Student: The target is Escherichia coli YmgD: QDYNIKNGLPSETYITCAEANEMAKTDSAQVAEIVAVMGNASVASRDLKIEQSPELSAKVVEKLNQVCAKDPQMLLITAIDDTMRAIGKK

The starting antibody Fv, numbered sequentially along each chain, is: VH: QVQLQESGPGLVKPSQTLSLTCSFSGFSLDNLFSIVGWIRQPSGKGLEWLAHIYGDDLMLYNPSLKSRLTISKDTSKNQVSLKITSVTAADTAVYFCAHTAFFGGVEEYWGQGTLVTVSS VL: DIQMTQSTSSLSASVGDRVTITCRASQSIDGDLNWYQQKPGKAVKLLIYYADRLQSGVPSRFSGSGSGTDYTLTISSLQQEDFATYFCQQDEDSPRTFGQGTKLEIK

Modelled complex:
């Protein structure tokens, strides 16, 4: 068994929108990867029907910013799930 | 404090390319949560959104104009540029750039605008 | 595209009046509505986002309300600096679209 849980700290799945904003100031690529991984997990687990396009990533980020602005203390994973559900319903 | 200033050619002839620059200060355009966008307003008319660019070079265009628009950034100069190809008189407008930040809510700041007239 | 309609293009009022400006979306926008103030020669100012939240620094006499397709901006006691044009704008779906504007003029 090879796992890396140091001092019981959770993975990036426990960060808030506000914490992700702070992280993005110094490592935007890491935050973008987190968004992509969590977004794909939301699509897969909920079997969402997402139209693929060159603009999809920009649309996801735009909606995510709106969701996070409503509650900056919301968990990022929840905000991303809300985002993907909103895009998939249209 | 956030400031944005548009600059453009003032007068452009039909069929040419319109090039606009937004010079800004007081924020960085280097992550997913920082946006610069372009909006225009023809005289006596409503506002029309043109494009957004994000810190990670993600771009979103108004579909009705997408084939003629290019947005780009130069982070070393704190500038965002917009090009509109094949202009006509319908492209005569005041052009604004704006910055949106999603930190603890929404904050949005606009420049004062620059007039571009398309005339032969 | 979602069309935003401000049925009143201009409105006359006096300092101290309570003023409401309305905006209707062509389909439900789930509160993803902003209000802007525009004065000639000045930068456009965001007043209200997400239908009813004030941007930092906006006076509390401004408020927003609404849901679904129908939204309002209210100025509870009009001040001399409030004479301007007011636009609504939706963020629910791309492209972002604006109302035509309502010009608030001194009576």
């Amino acid at each position: 068994q090879d796992y890396n849980i140091k001092n019981g700290l959770p993975s990036e799945t426990y960060i808030t929108c506000a914490e992700a904003n702070e992280m993005a100031k110094t490592d935007s690529a890491q935050v973008a990867e987190i968004v992509a991984v969590m977004g794909n997990a939301s699509v897969a687990s909920r079997d969402l029907k997402i139209e693929q396009s060159p603009e999809l990533s920009a649309k996801v980020v735009e909606k995510l910013n709106q969701v996070c602005a409503k509650d900056p203390q919301m968990l990022l994973i929840t905000a991303i799930d809300d985002t993907m559900r909103a895009i998939g319903k249209k | 404090q956030v400031q944005l200033q548009e600059s453009g050619p003032g007068l452009v002839k039909p069929s040419q390319t319109l090039s606009l620059t937004c010079s800004f200060s007081g924020f960085s355009l280097d992550n997913l949560f920082s946006i610069v966008g372009w909006i225009r307003q023809p005289s006596g008319k409503g506002l029309e959104w043109l494009a957004h660019i994000y810190g990670d070079d993600l771009m979103l265009y108004n579909p009705s104009l997408k084939s003629r628009l290019t947005i780009s950034k130069d982070t070393s100069k704190n500038q965002v540029s917009l090009k509109i190809t094949s202009v006509t008189a319908a492209d005569t407008a005041v052009y604004f750039c704006a910055h949106t930040a999603f930190f603890g809510g929404v904050e949005e700041y606009w420049g004062q605008g620059t007039l571009v007239t398309v005339s032969s | 595209d979602i069309q935003m309609t401000q049925s009143t293009s201009s409105l006359s009022a006096s300092v101290g009046d309570r003023v409401t400006i309305t905006c209707r979306a062509s389909q439900s926008i789930d509160g993803d509505l902003n209000w802007y103030q525009q004065k000639p020669g000045k930068a456009v100012k965001l007043l209200i986002y997400y239908a009813d939240r004030l941007q930092s620094g906006v006076p509390s006499r401004f408020s927003g309300s609404g849901s679904g397709t129908d939204y309002t901006l209210t100025i509870s006691s009009l001040q001399q600096e409030d004479f301007a044009t007011y636009f609504c704008q939706q963020d629910e779906d791309s492209p972002r679209t604006f109302g035509q504007g309502t010009k608030l003029e001194i009576k």

Tutor: All structures and effects of swaps here are computed predictions, not measurements.

Student: What does heavy-chain L32S/F33N with light-chain R53K do? Leu32 touches target Val31, Ala32 and Val61; Phe33 touches target Ala20, Asn21, Ala24 and Val31.

Tutor: Predicted affinity falls. Asn33 hydrogen-bonds to target Asn21 and Asn65, which probably cannot replace the lost hydrophobic packing. Lys53 also loses arginine's hydrogen bonds to the target backbone. The start remains the reference, our best design so far.

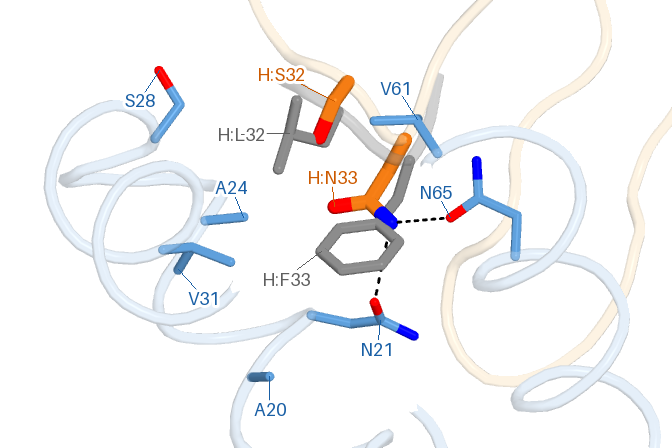
Heavy-chain L32S/F33N near target Asn21 and Val31, with old side chains gray, new ones orange and target residues blue. Each close-up shows one of several predicted models, with close polar atoms joined by dashes; some don't hold up in repeat predictions, and the text doesn't count them.

Student: And heavy-chain N31I/G105E with light-chain R96Y? Asn31 touches target Ala24, and Arg96 forms a salt bridge with target Glu62.

Tutor: Predicted affinity holds steady, so the reference stays. Ile31 adds contact with target Lys25, and Tyr96 hydrogen-bonds to Glu62. Heavy-chain Leu32 loses target Val61 and Asn65, perhaps offsetting any gain.

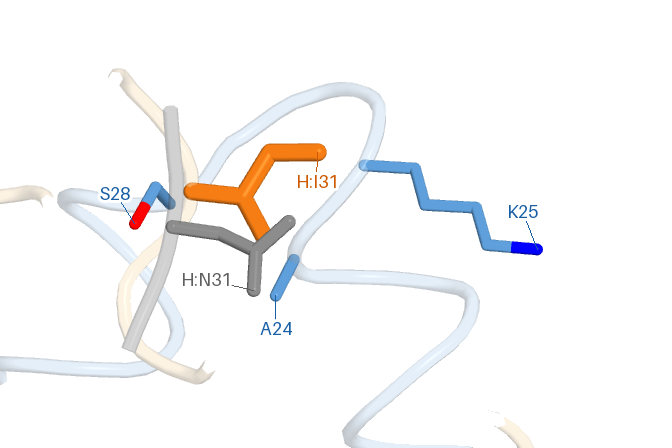
Heavy-chain N31I beside target Ala24 and Lys25.

Student: What about heavy-chain D30Y/L58Q/M59L? Leu58 rests against target Ser57, Ala58 and Val61; the other two only graze the target.

Tutor: Predicted affinity falls sharply. No reliable pose emerges, so contacts cannot tell us which swap is responsible.

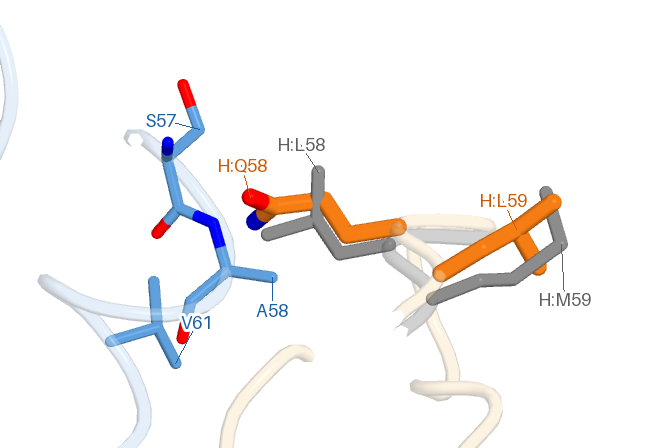
Heavy-chain L58Q/M59L near target Ser57, Ala58 and Val61.

Student: Suppose we take heavy-chain N31E/L58S with light-chain D32A, where Asp32 pairs with target Lys63 and Lys70?

Tutor: Predicted affinity falls. Alanine cannot form salt bridges and serine offers little packing surface, but the pose is too uncertain to confirm either explanation.

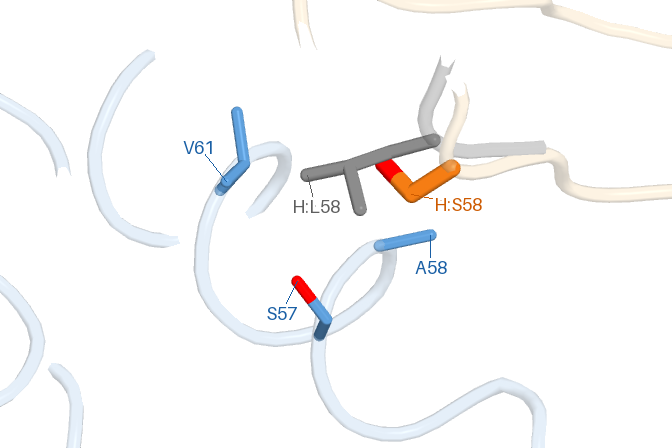
Heavy-chain L58S beside target Ala58 and Val61.

Student: How does heavy-chain F33I/D56I/L60K fare? Leu60 lies against target Glu55, Ala58 and Lys59.

Tutor: There is a large fall in predicted affinity, with no dependable pose. Disturbing two packing residues, Phe33 and Leu60, may be the cost.

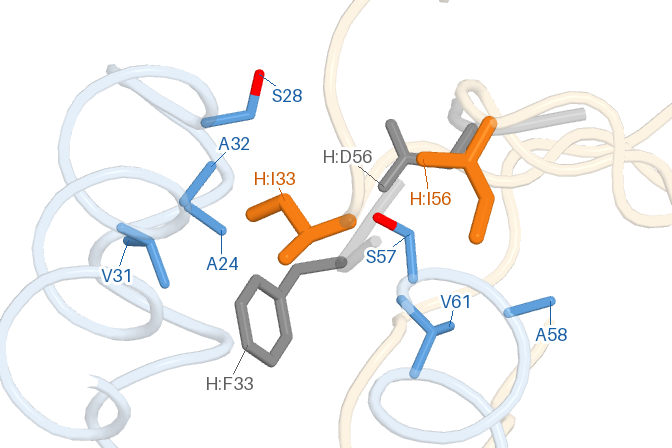
Heavy-chain F33I/D56I near target Val31 and Val61, with the old binder overlaid on the new pose.

Student: And heavy-chain H52R/M59K with light-chain Y50W? His52 brushes target Glu62, and Tyr50 leans on target Lys70.

Tutor: Predicted affinity falls. Arginine could in principle pair with Glu62, but the binder's placement is uncertain, leaving the loss unexplained.

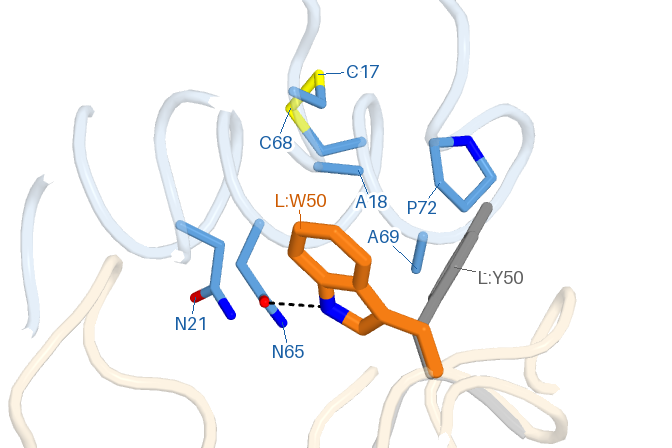
Light-chain Y50W near target Asn65 and Ala69, with the old binder overlaid on the new pose.

Student: What happens with heavy-chain F102H/G105M and light-chain D32Q? Phe102 touches target Asn65 and has a backbone hydrogen bond with target Asn21.

Tutor: Predicted affinity is about unchanged. His102 keeps both contacts, while Gln32 trades its salt bridges for packing against target Gln66. Those bridges seem dispensable in this combination.

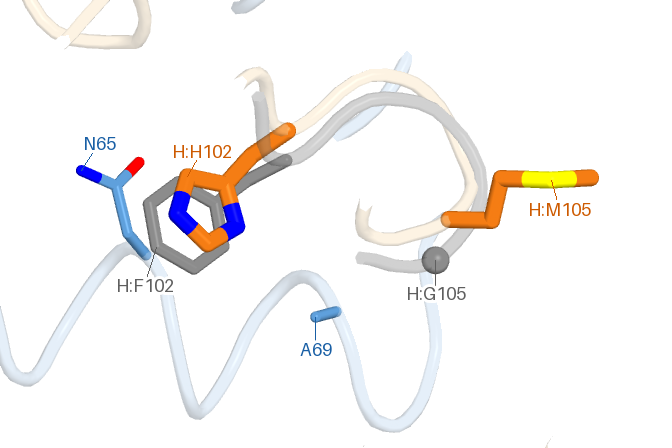
Heavy-chain F102H/G105M near target Asn65 and Ala69.

Student: What of heavy-chain F33Y/F102Q with light-chain R53Q? Arg53 hydrogen-bonds to the target backbone at Ala69 and Lys70.

Tutor: This design's predicted affinity falls. Tyrosine's hydroxyl may suit Phe33's largely nonpolar patch poorly, though without a trustworthy pose that is conjecture.

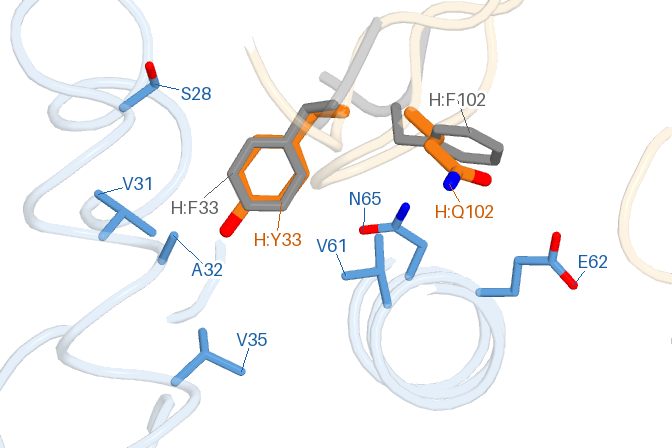
Heavy-chain F33Y/F102Q near target Val31 and Asn65, with the old binder overlaid on the new pose.

Student: And heavy-chain L32T/Y54R/F102S? Tyr54 sits against target Val61 and Glu62.

Tutor: Predicted affinity falls, and the pose is unresolved. All three swaps make packing residues more polar, but their effects cannot be separated.

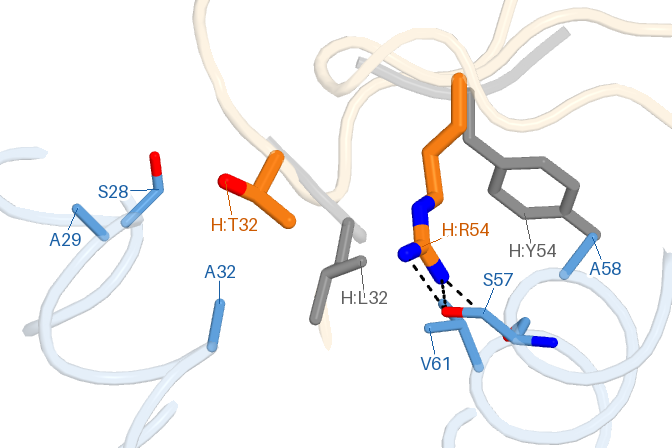
Heavy-chain L32T/Y54R near target Ala32 and Val61, with the old binder overlaid on the new pose.

Student: How about heavy-chain N31F/L58F/M59K? Asn31 meets target Ala24, and Met59 skims target Glu55 and Ala58.

Tutor: Predicted affinity falls steeply. The added rings might crowd the target's helices, but there is no reliable pose to check.

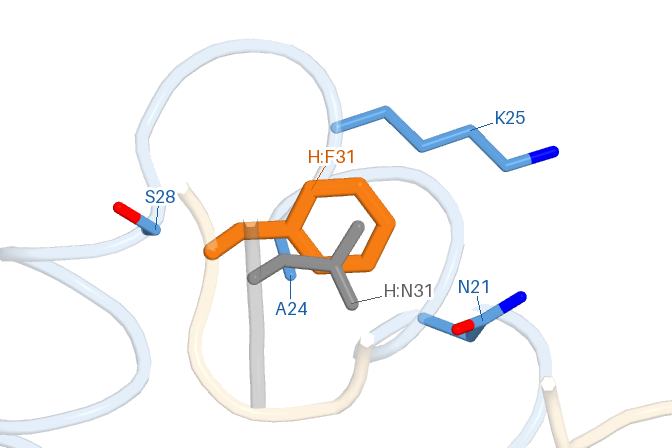
Heavy-chain N31F beside target Ala24 and Lys25.

Student: What about heavy-chain Y54L/L58G with light-chain E92D? Tyr54 and Leu58 share target Val61, and Glu92 pairs with target Lys63.

Tutor: Predicted affinity rises, and all three swaps enter the reference. Leu54 keeps Val61, while Gly58 gives up nearly all contact. The shorter Asp92 retains the salt bridge and adds a backbone hydrogen bond with target Lys90. That bond or the reduced bulk may help.

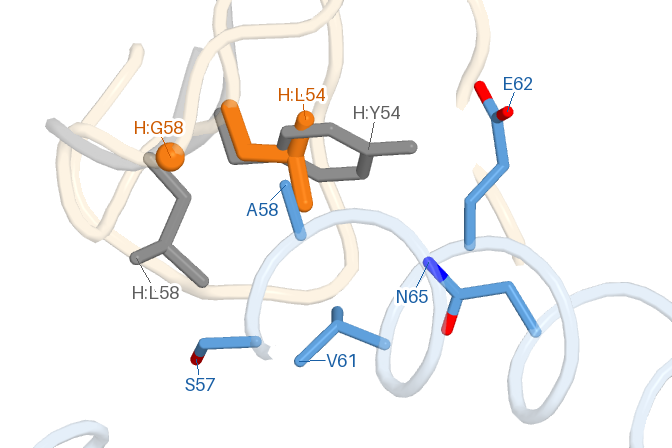
Heavy-chain Y54L/L58G near target Ala58, Val61 and Glu62.

Student: From there, what does heavy-chain H52Y/M59N with light-chain D92Y do? His52 now hydrogen-bonds to target Glu62.

Tutor: Predicted affinity falls. Tyr52 touches Glu62 without that bond, and Tyr92 loses the links to target Lys63 and Lys90. These charged residues probably favor their former polar partners.

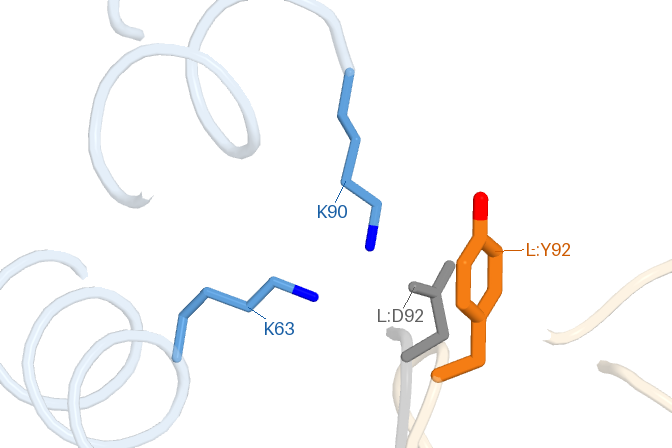
Light-chain D92Y beside target Lys63 and Lys90.

Student: And heavy-chain I35S/M59K/L60Y? Ile35 hardly reaches the target, while Leu60 spans target Glu55, Ala58, Lys59 and Glu62.

Tutor: Predicted affinity falls a long way, with no settled pose. Leucine may fit that helical surface better than tyrosine, although Met59 changes too.

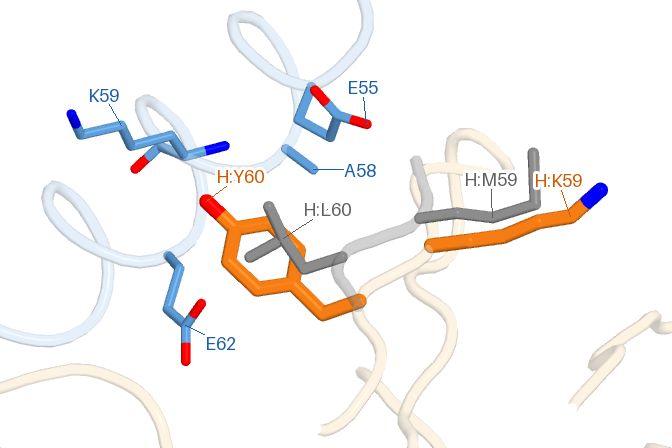
Heavy-chain M59K/L60Y near target Glu55, Ala58 and Lys59.

Student: What comes of heavy-chain G58Y/F102H with light-chain D91N? Gly58 grazes target Ala58, and Asp91 has a backbone hydrogen bond with target Gln66.

Tutor: Predicted affinity stays level, so the reference stands. Asn91 keeps that bond, and Tyr58 covers target Ser57, Ala58 and Val61. Lost salt bridges to target Glu62 and Lys70 may cancel the added packing.

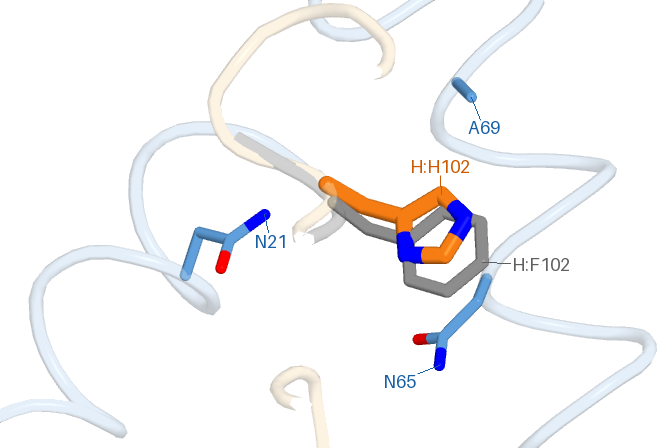
Heavy-chain F102H near target Asn21, Asn65 and Ala69.

Student: How about heavy-chain T100M/F102N with light-chain R96Y? Thr100 has no stable contact, Phe102 meets target Asn21, Asn65 and Ala69, and Arg96 pairs with target Glu62.

Tutor: Predicted affinity rises, making this the reference. Met100 and Asn102 make little or no contact, but Tyr96 hydrogen-bonds to Glu62 and packs against it, joined by heavy-chain His52 and Leu54. Enclosing Glu62 may help, though R96Y also appears in an earlier neutral design, so context seems to matter.

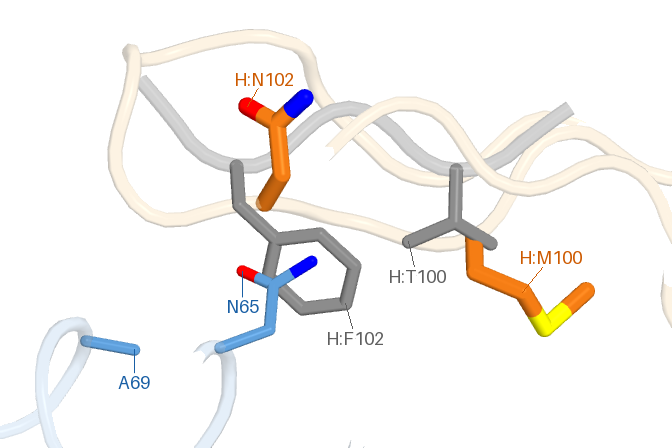
Heavy-chain T100M/F102N near target Asn65 and Ala69.

Student: And heavy-chain L32Y/I35H with light-chain D32T? Leu32 touches target Val31, Ala32 and Val61, Ile35 touches target Glu62, and Asp32 pairs with target Lys63.

Tutor: Predicted affinity falls sharply. Tyr32 loses Val31, His35 scarcely reaches Glu62, and Thr32 gives up the salt bridge. Poorer packing and lost charge pairing probably add up.

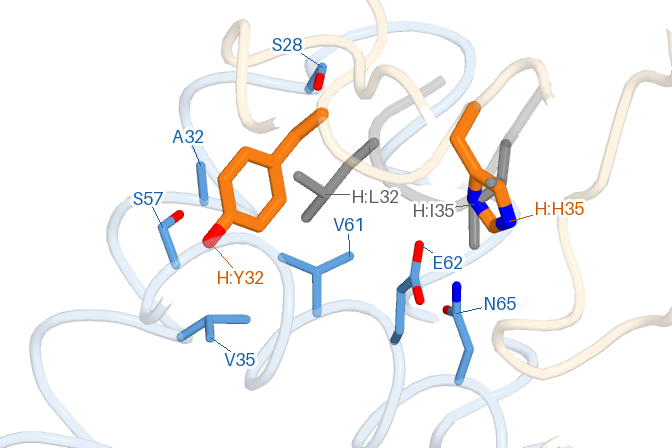
Heavy-chain L32Y/I35H near target Ala32, Val61 and Glu62.

Student: What about heavy-chain I35S/A101N with light-chain R53L? Ile35 meets target Glu62, Ala101 brushes target Asn65, and Arg53 bonds to target Lys70's backbone.

Tutor: Predicted affinity rises slightly, and the reference takes these swaps. Asn101 hydrogen-bonds to target Asn21, and heavy-chain Asn102 gains packing and a backbone hydrogen bond with Asn65. That may just outweigh the contacts Ser35 and Leu53 surrender.

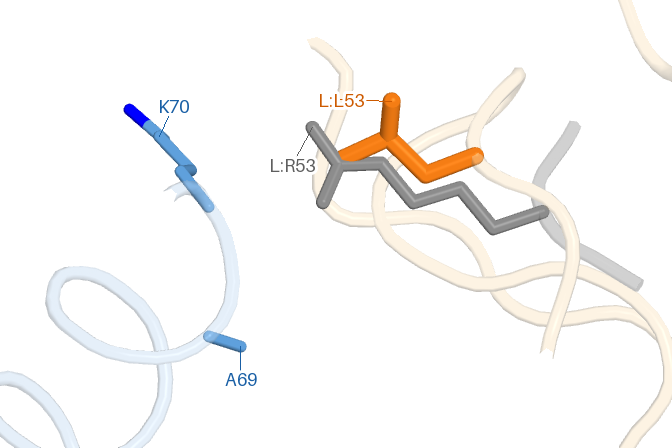
Light-chain R53L beside target Ala69 and Lys70.

Student: How does heavy-chain N101E/N102S with light-chain Y96R fare? The old residues engage target Asn21, Asn65 and Glu62, respectively.

Tutor: The fall in predicted affinity is large. Glu101 and Ser102 lose the hydrogen bonds, and although Arg96 restores its salt bridge, heavy-chain His52 lets go of Glu62. One charge pair apparently cannot replace that network.

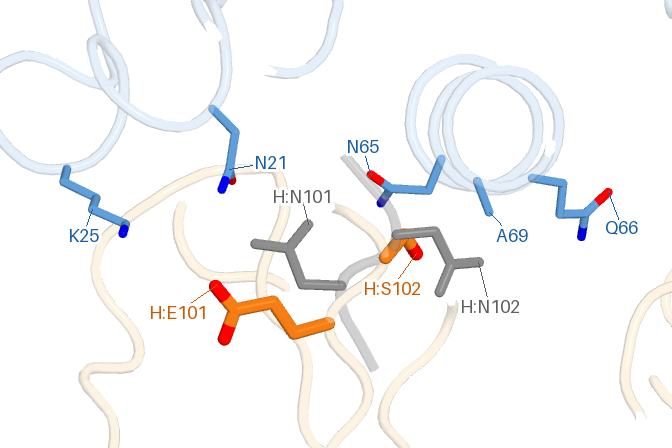
Heavy-chain N101E/N102S near target Asn21 and Asn65.

Student: And heavy-chain D30L/N31Y/F33W? Asp30 skims target Ser28, Asn31 touches target Ala24, and Phe33's patch now includes target Val35.

Tutor: Predicted affinity falls. Tyr31 adds target Lys25 and Trp33 hydrogen-bonds to target Asn21, but Trp33 misses Val35, and heavy-chain Leu32 loses target Ser28 and Val31. The larger rings may shift the loop.

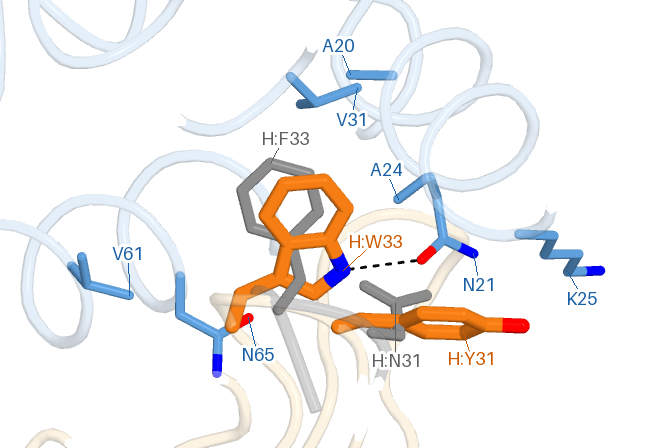
Heavy-chain N31Y/F33W near target Asn21, Ala24 and Lys25.

Student: Which design is best overall?

Tutor: The one carrying heavy-chain I35S/Y54L/L58G/T100M/A101N/F102N and light-chain R53L/E92D/R96Y, with predicted affinity far above the start: VH: QVQLQESGPGLVKPSQTLSLTCSFSGFSLDNLFSSVGWIRQPSGKGLEWLAHILGDDGMLYNPSLKSRLTISKDTSKNQVSLKITSVTAADTAVYFCAHMNNFGGVEEYWGQGTLVTVSS VL: DIQMTQSTSSLSASVGDRVTITCRASQSIDGDLNWYQQKPGKAVKLLIYYADLLQSGVPSRFSGSGSGTDYTLTISSLQQEDFATYFCQQDDDSPYTFGQGTKLEIK

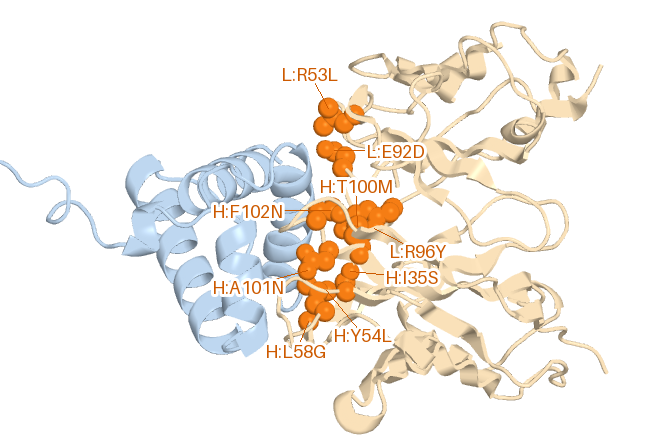
The final complex, with the target pale blue, the binder pale orange and side chains differing from the start as orange spheres.

Student: So what does this target want from a binder?

Tutor: The predictions favor hydrophobic packing along its helices: heavy-chain Leu32 and Phe33 around target Val31, Leu54 and Leu60 along the helix bearing target Ala58 and Val61, and Phe103 against target Leu64 and Cys68.

They also favor hydrogen-bonding partners: heavy-chain His52 and light-chain Tyr96 for target Glu62, and heavy-chain Asn101 and Asn102 for target Asn21 and Asn65. Acidic light-chain Asp32 and Asp92 suit target Lys63, with Asp92 also reaching Lys90.

They argue against replacing heavy-chain Leu32, Phe33, His52, Met59 or Leu60, even with larger rings, since every design doing so loses predicted affinity. Because the swaps always come in groups, each single-position preference remains an inference.